# Substitutions in an antibody Fv modelled against ribosomal protein uS15

The starting design is an antibody Fv whose heavy chain (HC) supplies most of its contacts with the target, small ribosomal subunit protein uS15 from unclassified Elusimicrobiota. All structures and binding effects described here are estimates from structure prediction, and none has been measured.

Target sequence: MAITKEAKKTIIDEYRANPKDSGSSAVQIAILTRQIENLANHFKAASKDYASRQGLLKMVSRRKQLLNYLKKSSPERYQQIIQKLDLRK

Starting design: VH: QVQLVESGGGVVQPGRSLRLSCAASGFTFEFAHMHWVRQTTGKGLEWVAIIDYDGDEKYYADSVKGRLTISRDNSKNTLYLQMNSLRVEDTALYYCARNAQGLVTRRDALDIWGQGTMVTVSS VL: DIQMTQSPSTLSASVGDRVTITCRASQSISSHLAWYQQKPGKAPNLLIYKASTLQSGVPSRFSGSGSGTEFTLTISSLQPDDFATYYCQQYEDLSTFGQGTRVEIK

A model of the two together, with the target as the first chain:
């Protein structure tokens, strides 16, 4: 289940580091988190949807990769994002 | 139906080893972070360990670090607990449990539990 | 390590009573708290997560409240089926359980 253009813009505005930032690691992590939540709800209802299963695993893997990158490149930003998105270990 | 079934418990002497298994069915096992929790009449429920959905990250209670190892085999829908250097204090009913919110978050409550397998460590 | 303290350890109540169980954390756990019911010989059963969200299939007489360090589980009108032990669990930093509260029906 895709997020709306309006929801995506709201996420970009909330998580951008500066007015020109629309694709940074933090912004991508926030968008992926919303997409994972939406798809998890869809999968709950449609457990035999193999295409959605693979999509969900792919998004979770990509979010993990971006979080690892952000942890190394900007630890302060990483802490802020995991707290704001409720992703702490 | 969603089900977790533990096995491998038994009576062992201190210092020995034991391997517990937890067979999962009725849900997509690779979409769950899995836990071990143990229970005694004296201490009640005690969390033991967590392993994430793909086995990449593992965390342990301080009381079991270095002695107990959590692992999983997603091709067999099975969770494991390798228990080494067992102590009398490890005597408990061991449960496996599934996180409630799937892949959304690792920090989570536990919505599905097995019935447990008993481990008794005595001389 | 975050310590969880439940009170009371045991309570006796009659069918129809309002029952309240309290759980206190040694430091803030935000709303990362769950409540479980356990009957003798059975595994724990999740009642509430995120401090106040009722798990699917749990009767509406159960409710949870609180945030930070103090949390309550309330049963608005105790039923015979509610005779059990109740545990709280923090999941803010790894996980720890309270010591349990045994509810006895008078």
């Amino acid at each position: 289940m895709a997020i709306t253009k309006e929801a995506k813009k709201t996420i970009i505005d909330e998580y951008r580091a500066n007015p020109k930032d629309s694709g940074s690691s933090a912004v991508q992590i926030a968008i992926l988190t919303r997409q994972i939540e939406n798809l998890a709800n869809h999968f709950k209802a449609a457990s035999k949807d193999y295409a959605s299963r693979q999509g969900l695993l792919k998004m979770v893997s990509r979010r993990k990769q971006l979080l690892n990158y952000l942890k190394k490149s900007s630890p302060e930003r990483y802490q802020q994002i995991i707290q704001k998105l409720d992703l702490r270990k | 139906q969603v089900q977790l079934v533990e096995s491998g418990g038994g009576v062992v002497q201190p210092g020995r080893s034991l391997r517990l298994s937890c067979a999962a069915s009725g849900f997509t096992f690779e979409f769950a972070h899995m836990h071990w929790v143990r229970q005694t009449t004296g201490k009640g429920l005690e969390w033991v360990a967590i392993i994430d959905y793909d086995g990449d990250e593992k965390y342990y209670a301080d009381s079991v670090k270095g002695r107990l190892t959590i692992s999983r085999d997603n091709s067999k829908n099975t969770l494991y607990l390798q228990m080494n250097s067992l102590r009398v204090e490890d005597t408990a009913l061991y449960y496996c449990a599934r996180n409630a919110q799937g892949l959304v978050t690792r920090r989570d409550a536990l919505d599905i539990w097995g019935q447990g397998t008993m481990v008794t460590v005595s001389s | 390590d975050i310590q969880m303290t439940q009170s009371p350890s045991t309570l006796s109540a009659s069918v129809g009573d309002r029952v309240t169980i309290t759980c206190r954390a040694s430091q803030s756990i935000s709303s990362h708290l769950a409540w479980y019911q356990q009957k003798p010989g059975k595994a724990p059963n999740l009642l509430i997560y995120k401090a106040s969200t009722l798990q699917s299939g749990v009767p509406s007489r159960f409710s949870g409240s609180g945030s930070g360090t103090e949390f309550t589980l309330t049963i608005s009108s105790l039923q015979p089926d509610d005779f059990a032990t109740y545990y709280c669990q923090q999941y803010e930093d790894l996980s720890t359980f309270g010591q349990g509260t045994r509810v006895e029906i008078k």

Residues are numbered sequentially along each chain, including the light chain (LC). HC Phe31 rests on a helical surface formed by target Phe43, Arg53, Leu56 and Leu57, with HC Tyr53 and Leu103 on the nonpolar patch around target Val60. HC Asp52, Asp54 and Asp56 form salt bridges with target Lys64. The target's C-terminal loop, from Asp86 to Lys89, meets HC Glu57, Tyr59 and Arg107 and LC His32 and Glu92.

Each candidate is made from, and compared with, the best design so far, called the working design.

## 1. HC E30D/D52N/Y53F/V104G

HC E30D/D52N/Y53F/V104G, spanning all three HC CDRs, is predicted to be deleterious. The candidate has no reliable pose, so its contacts cannot be read. The substitutions remove the charge that paired HC Asp52 with target Lys64 and the HC Val104 side chain that lay against target Glu37, but neither loss can be singled out as the cause.

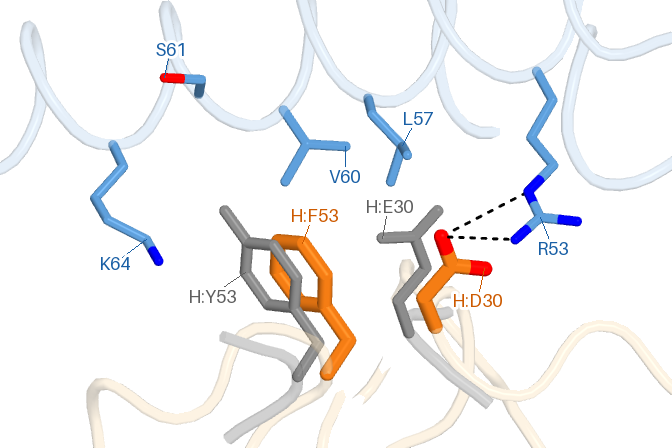
HC Y53F and E30D are shown near target Arg53, Leu57, Val60, Ser61 and Lys64, with old side chains gray, new ones orange and target residues blue. Here and below, any dashes link polar atoms that lie close in one sampled model; only those that persist from model to model count as bonds in the text.

## 2. HC E30V

With HC E30V in CDR-H1, computed binding is essentially unchanged. Glutamate only grazes target Leu57, whereas valine packs against it. The nonpolar pairing is chemically reasonable but apparently too peripheral to matter, and Glu30 stays.

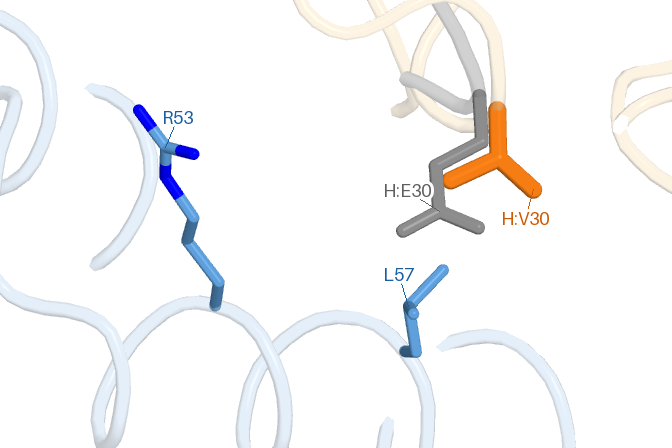
HC E30V is shown with target Arg53 and Leu57.

## 3. HC T105Y

HC T105Y in CDR-H3 is predicted to bind better and becomes the working design. Threonine hardly reaches target Asp86. The longer tyrosine lies against both Asp86 and target Glu37 and hydrogen-bonds to the latter, so reach and a polar tip probably explain the gain. Elsewhere, HC Glu30 gains a salt bridge with target Arg53, while LC Glu92 loses its bridge with target Arg88.

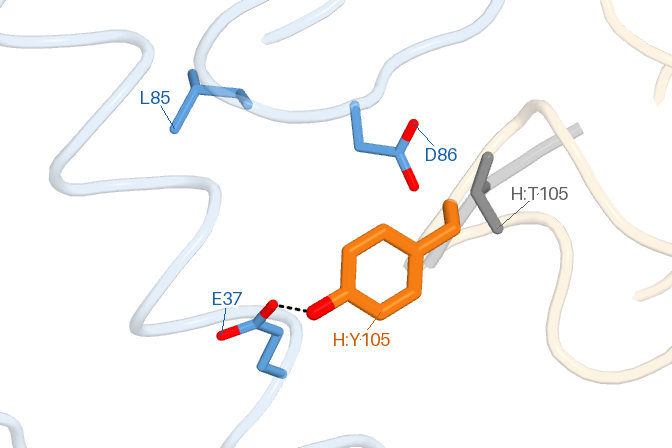
HC T105Y is shown with target Glu37, Leu85 and Asp86.

## 4. HC V104L

Computed binding goes down with HC V104L in CDR-H3. Leucine still contacts target Glu37, but HC Tyr105 loses its hydrogen bond to that residue, and the HC Leu103 backbone loses its bond to target Arg63. The larger side chain may displace its neighbours in the loop, and valine is retained.

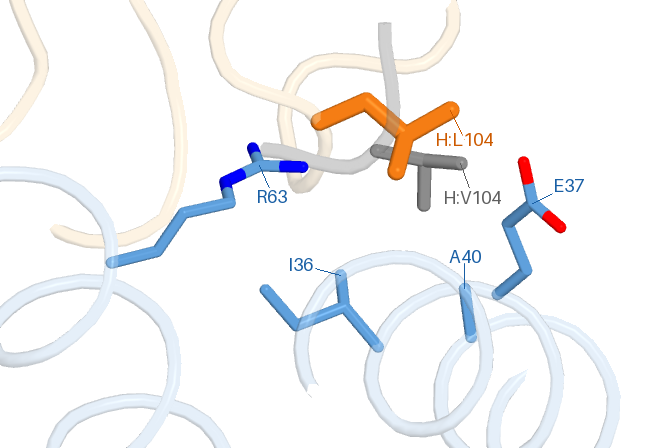
HC V104L is shown with target Ile36, Glu37, Ala40 and Arg63.

## 5. HC F31W/D56S/L103I and LC D93M

HC F31W/D56S/L103I with LC D93M underperforms heavily in silico and is discarded. No dependable pose emerges. The set reshapes HC Phe31 and Leu103, which both cover target Leu56, and removes the HC Asp56 charge facing target Lys64. LC Asp93 has no stable contact to lose. The individual effects are unresolved.

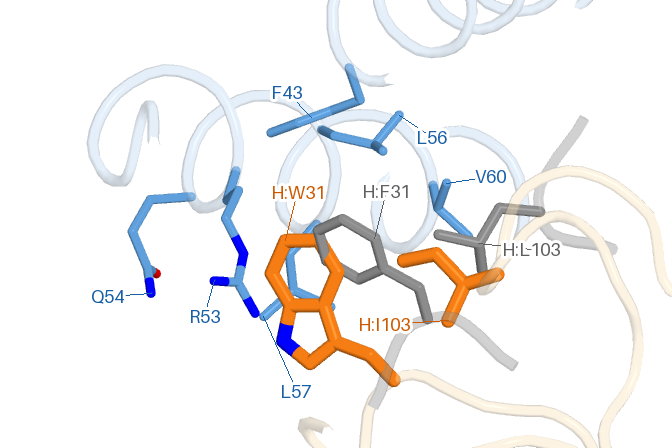
HC F31W and L103I are shown with target Phe43, Arg53, Gln54, Leu56, Leu57 and Val60.

## 6. HC G102L and LC E92D

HC G102L with LC E92D is predicted to be beneficial, and both are carried forward. In CDR-H3, leucine replaces a glycine that made no steady contact and settles against target Ala40, Phe43 and Lys44, a surface suited to an aliphatic side chain. In CDR-L3, Glu92 had been paired with target Lys89, while the shorter aspartate only brushes target Arg88.

The pose also shifts. HC Gly26 forms a backbone hydrogen bond with target Ala46, and HC Phe27 packs against target Lys44 and Ala45. HC Asp52 releases target Lys64, and HC Tyr53 draws back from target Leu57 and Val60. Leucine is the likelier source of the gain, though it is not tested alone.

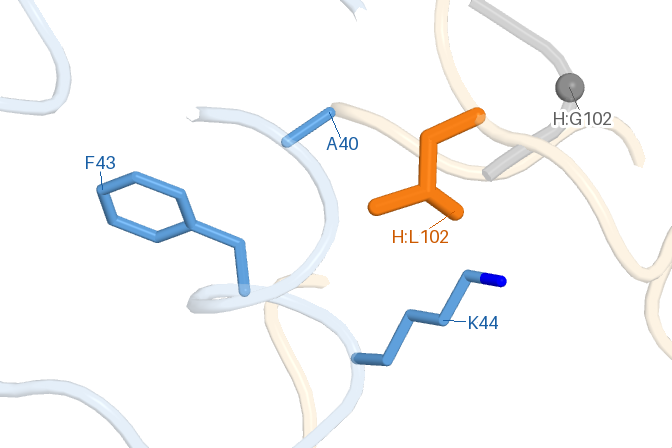
HC G102L is shown with target Ala40, Phe43 and Lys44, with the old binder laid onto the new pose.

## 7. HC L102W

HC L102W is predicted to bind worse, so leucine stays. Tryptophan keeps contact with target Phe43 and Lys44 but not Ala40, and the contacts recently gained by HC Gly26 and Phe27 disappear. The rigid indole is probably too bulky to let CDR-H1 sit close.

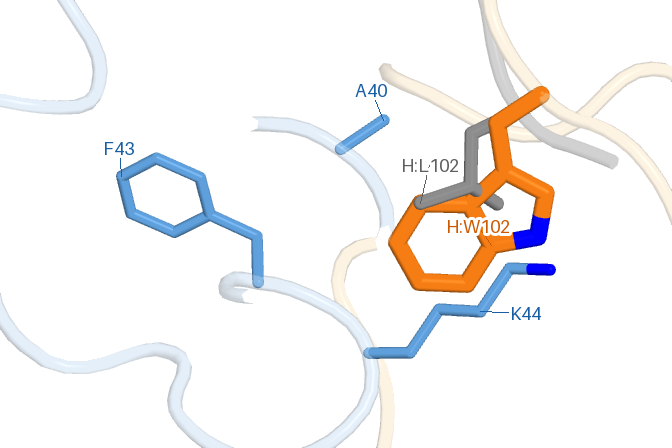
HC L102W is shown with target Ala40, Phe43 and Lys44.

## 8. HC G26L/Y53D

Computed binding falls sharply with HC G26L/Y53D, and neither substitution is kept. Leu26 preserves the backbone bond to target Ala46, while Asp53 gives up tyrosine's light contact with target Val60 and Lys64. HC Phe27, Thr28 and Leu102 also lose contacts along target Ala40 to Lys44. This candidate alone cannot apportion the loss.

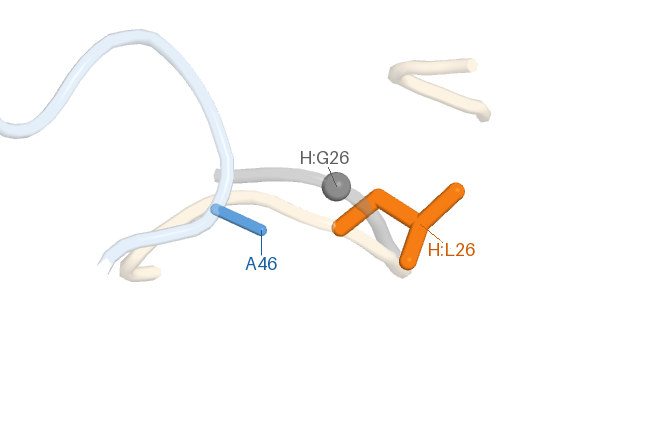
HC G26L is shown with target Ala46.

## 9. HC F27W/E30Q

HC F27W/E30Q in CDR-H1 is predicted to be neutral and is not adopted. Tryptophan covers target Lys44 and Ala45 as phenylalanine does, while glutamine forfeits the salt bridge with target Arg53. Unless the effects cancel, position 27 accepts a larger ring and that bridge contributes little.

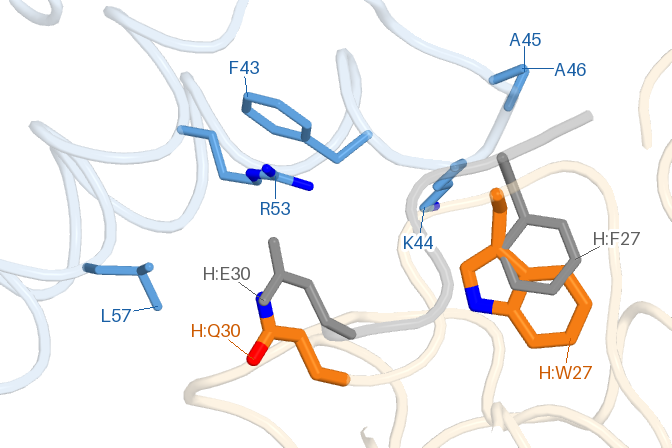
HC F27W and E30Q are shown with target Phe43, Lys44, Ala45, Ala46, Arg53 and Leu57.

## 10. HC F31R and LC H32P

HC F31R with LC H32P is predicted to be strongly deleterious and is rejected. The pose is too uncertain to assign contacts. Arginine would bring positive charge to a largely nonpolar site beside target Arg53, and proline in CDR-L1 cannot reproduce histidine's hydrogen bond to target Asp86. Either could be responsible.

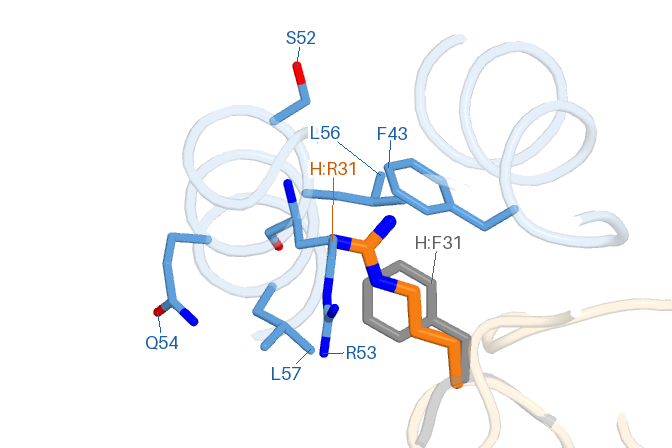
HC F31R is shown with target Phe43, Ser52, Arg53, Gln54, Leu56 and Leu57, with the variant laid onto the earlier design's pose.

## 11. HC Y53D

On its own, HC Y53D in CDR-H2 is predicted to bind far worse, so it is sufficient to explain a loss like that of candidate 8. Aspartate finds no stable partner, and HC Phe27, Thr28 and Val104 lose contacts with target Lys44, Phe43 and Arg63, respectively. Tyrosine's slight direct contacts do not account for so large an effect. Its ring may support the surrounding loops, or another charge may be unwelcome in an already acidic CDR. Tyrosine stays.

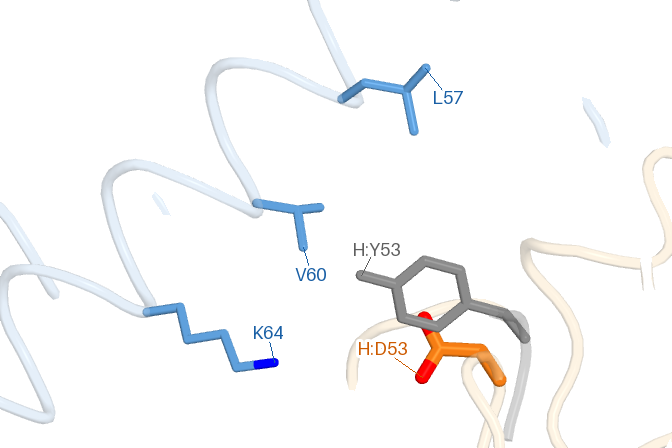
HC Y53D is shown with target Leu57, Val60 and Lys64.

## 12. LC D92N

LC D92N leaves computed binding about the same, and aspartate is retained. Both side chains sit at the fringe of target Arg88, suggesting that charge here matters little in this pose.

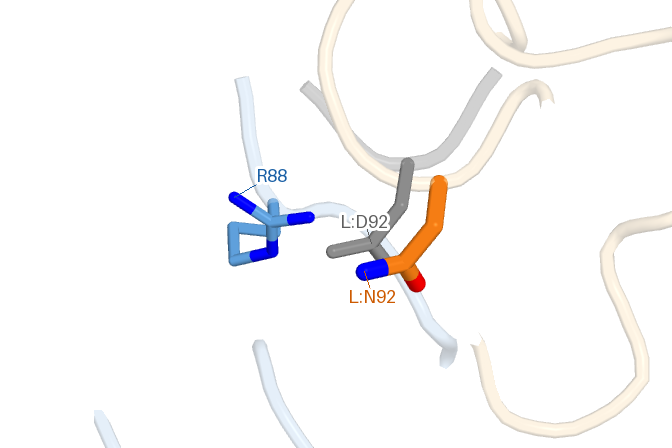
LC D92N is shown with target Arg88.

## 13. HC A100R and LC I29V

HC A100R with LC I29V outperforms the working design in silico and replaces it. In CDR-H3, position 100 keeps its backbone hydrogen bond to target Lys44 but now places a like charge nearby. LC position 29, in CDR-L1, has no steady target contact before or after. The contacts do not explain the gain.

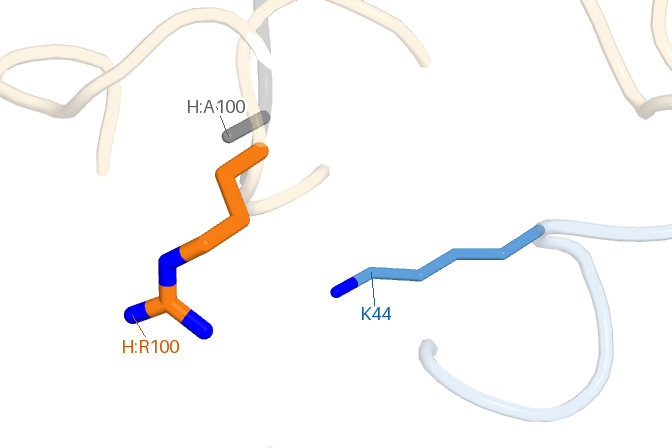
HC A100R is shown with target Lys44.

## 14. HC Q101I/Y105R/R106L/L110M

Computed binding goes up with HC Q101I/Y105R/R106L/L110M, all in CDR-H3, and the set is carried forward. Ile101 packs against target Glu37, which glutamine scarcely reached. Tyr105 had come to lie on target Thr33, Asp86 and Leu87 and to bond with the Leu85 backbone. Arg105 instead forms a salt bridge with Asp86, taking over from HC Arg107. Leu106 and Met110 make no stable target contact. Closer packing and charge pairing are plausible contributors, but no substitution is isolated.

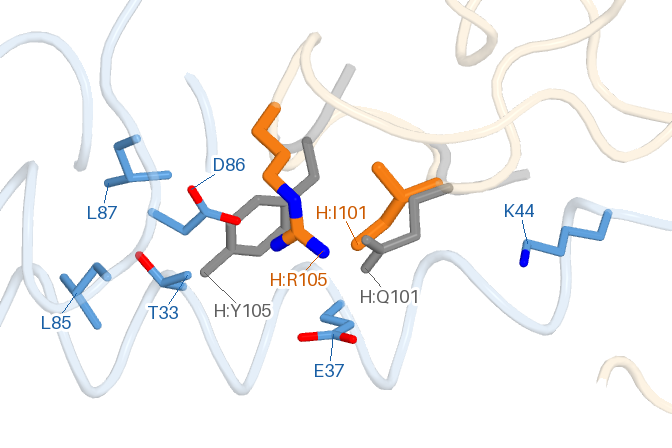
HC Y105R and Q101I are shown with target Thr33, Glu37, Lys44, Leu85, Asp86 and Leu87.

## 15. HC E57D

HC E57D in CDR-H2 is predicted to be neutral, and glutamate stays. Aspartate keeps the salt bridge with target Lys89 without packing along its side chain, so the extra length appears dispensable.

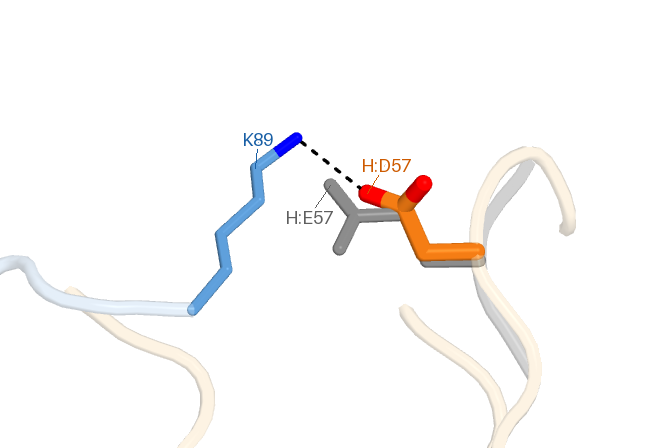
HC E57D is shown with target Lys89.

## The final design and what the predictions favor

Candidate 14 is the best design overall, with a confidently modelled interface and far better predicted binding than the starting design. It carries HC A100R/Q101I/G102L/T105R/R106L/L110M and LC I29V/E92D.

Final design: VH: QVQLVESGGGVVQPGRSLRLSCAASGFTFEFAHMHWVRQTTGKGLEWVAIIDYDGDEKYYADSVKGRLTISRDNSKNTLYLQMNSLRVEDTALYYCARNRILLVRLRDAMDIWGQGTMVTVSS VL: DIQMTQSPSTLSASVGDRVTITCRASQSVSSHLAWYQQKPGKAPNLLIYKASTLQSGVPSRFSGSGSGTEFTLTISSLQPDDFATYYCQQYDDLSTFGQGTRVEIK

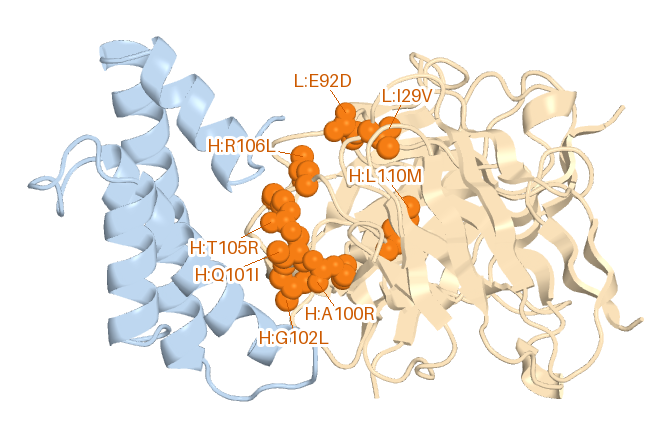
The final complex is shown with the target pale blue, the binder pale orange and side chains that differ from the start as orange spheres.

The predictions favor nonpolar coverage of the target's helices: phenylalanine at HC 31 over target Phe43, Leu56 and Leu57, leucine at HC 102 against target Ala40, Phe43 and Lys44, and aliphatic residues at HC 101, 103 and 104 near target Ile36, Glu37 and Val60. CDR-H1 lies close enough for backbone bonds with target Phe43 and Ala46, and HC 53 remains tyrosine.

Around this core, the favored designs offer acidic side chains to target Lys64 and Lys89 from HC 56 and 57, and a long side chain with a polar or basic tip to target Asp86 from HC 105. HC 27, HC 30 and LC 92 appear more permissive.

The predictions argue against aspartate at HC 53, tryptophan at HC 102 and leucine at HC 104. Replacing HC Phe31 also looks risky, although it was tried only alongside other substitutions.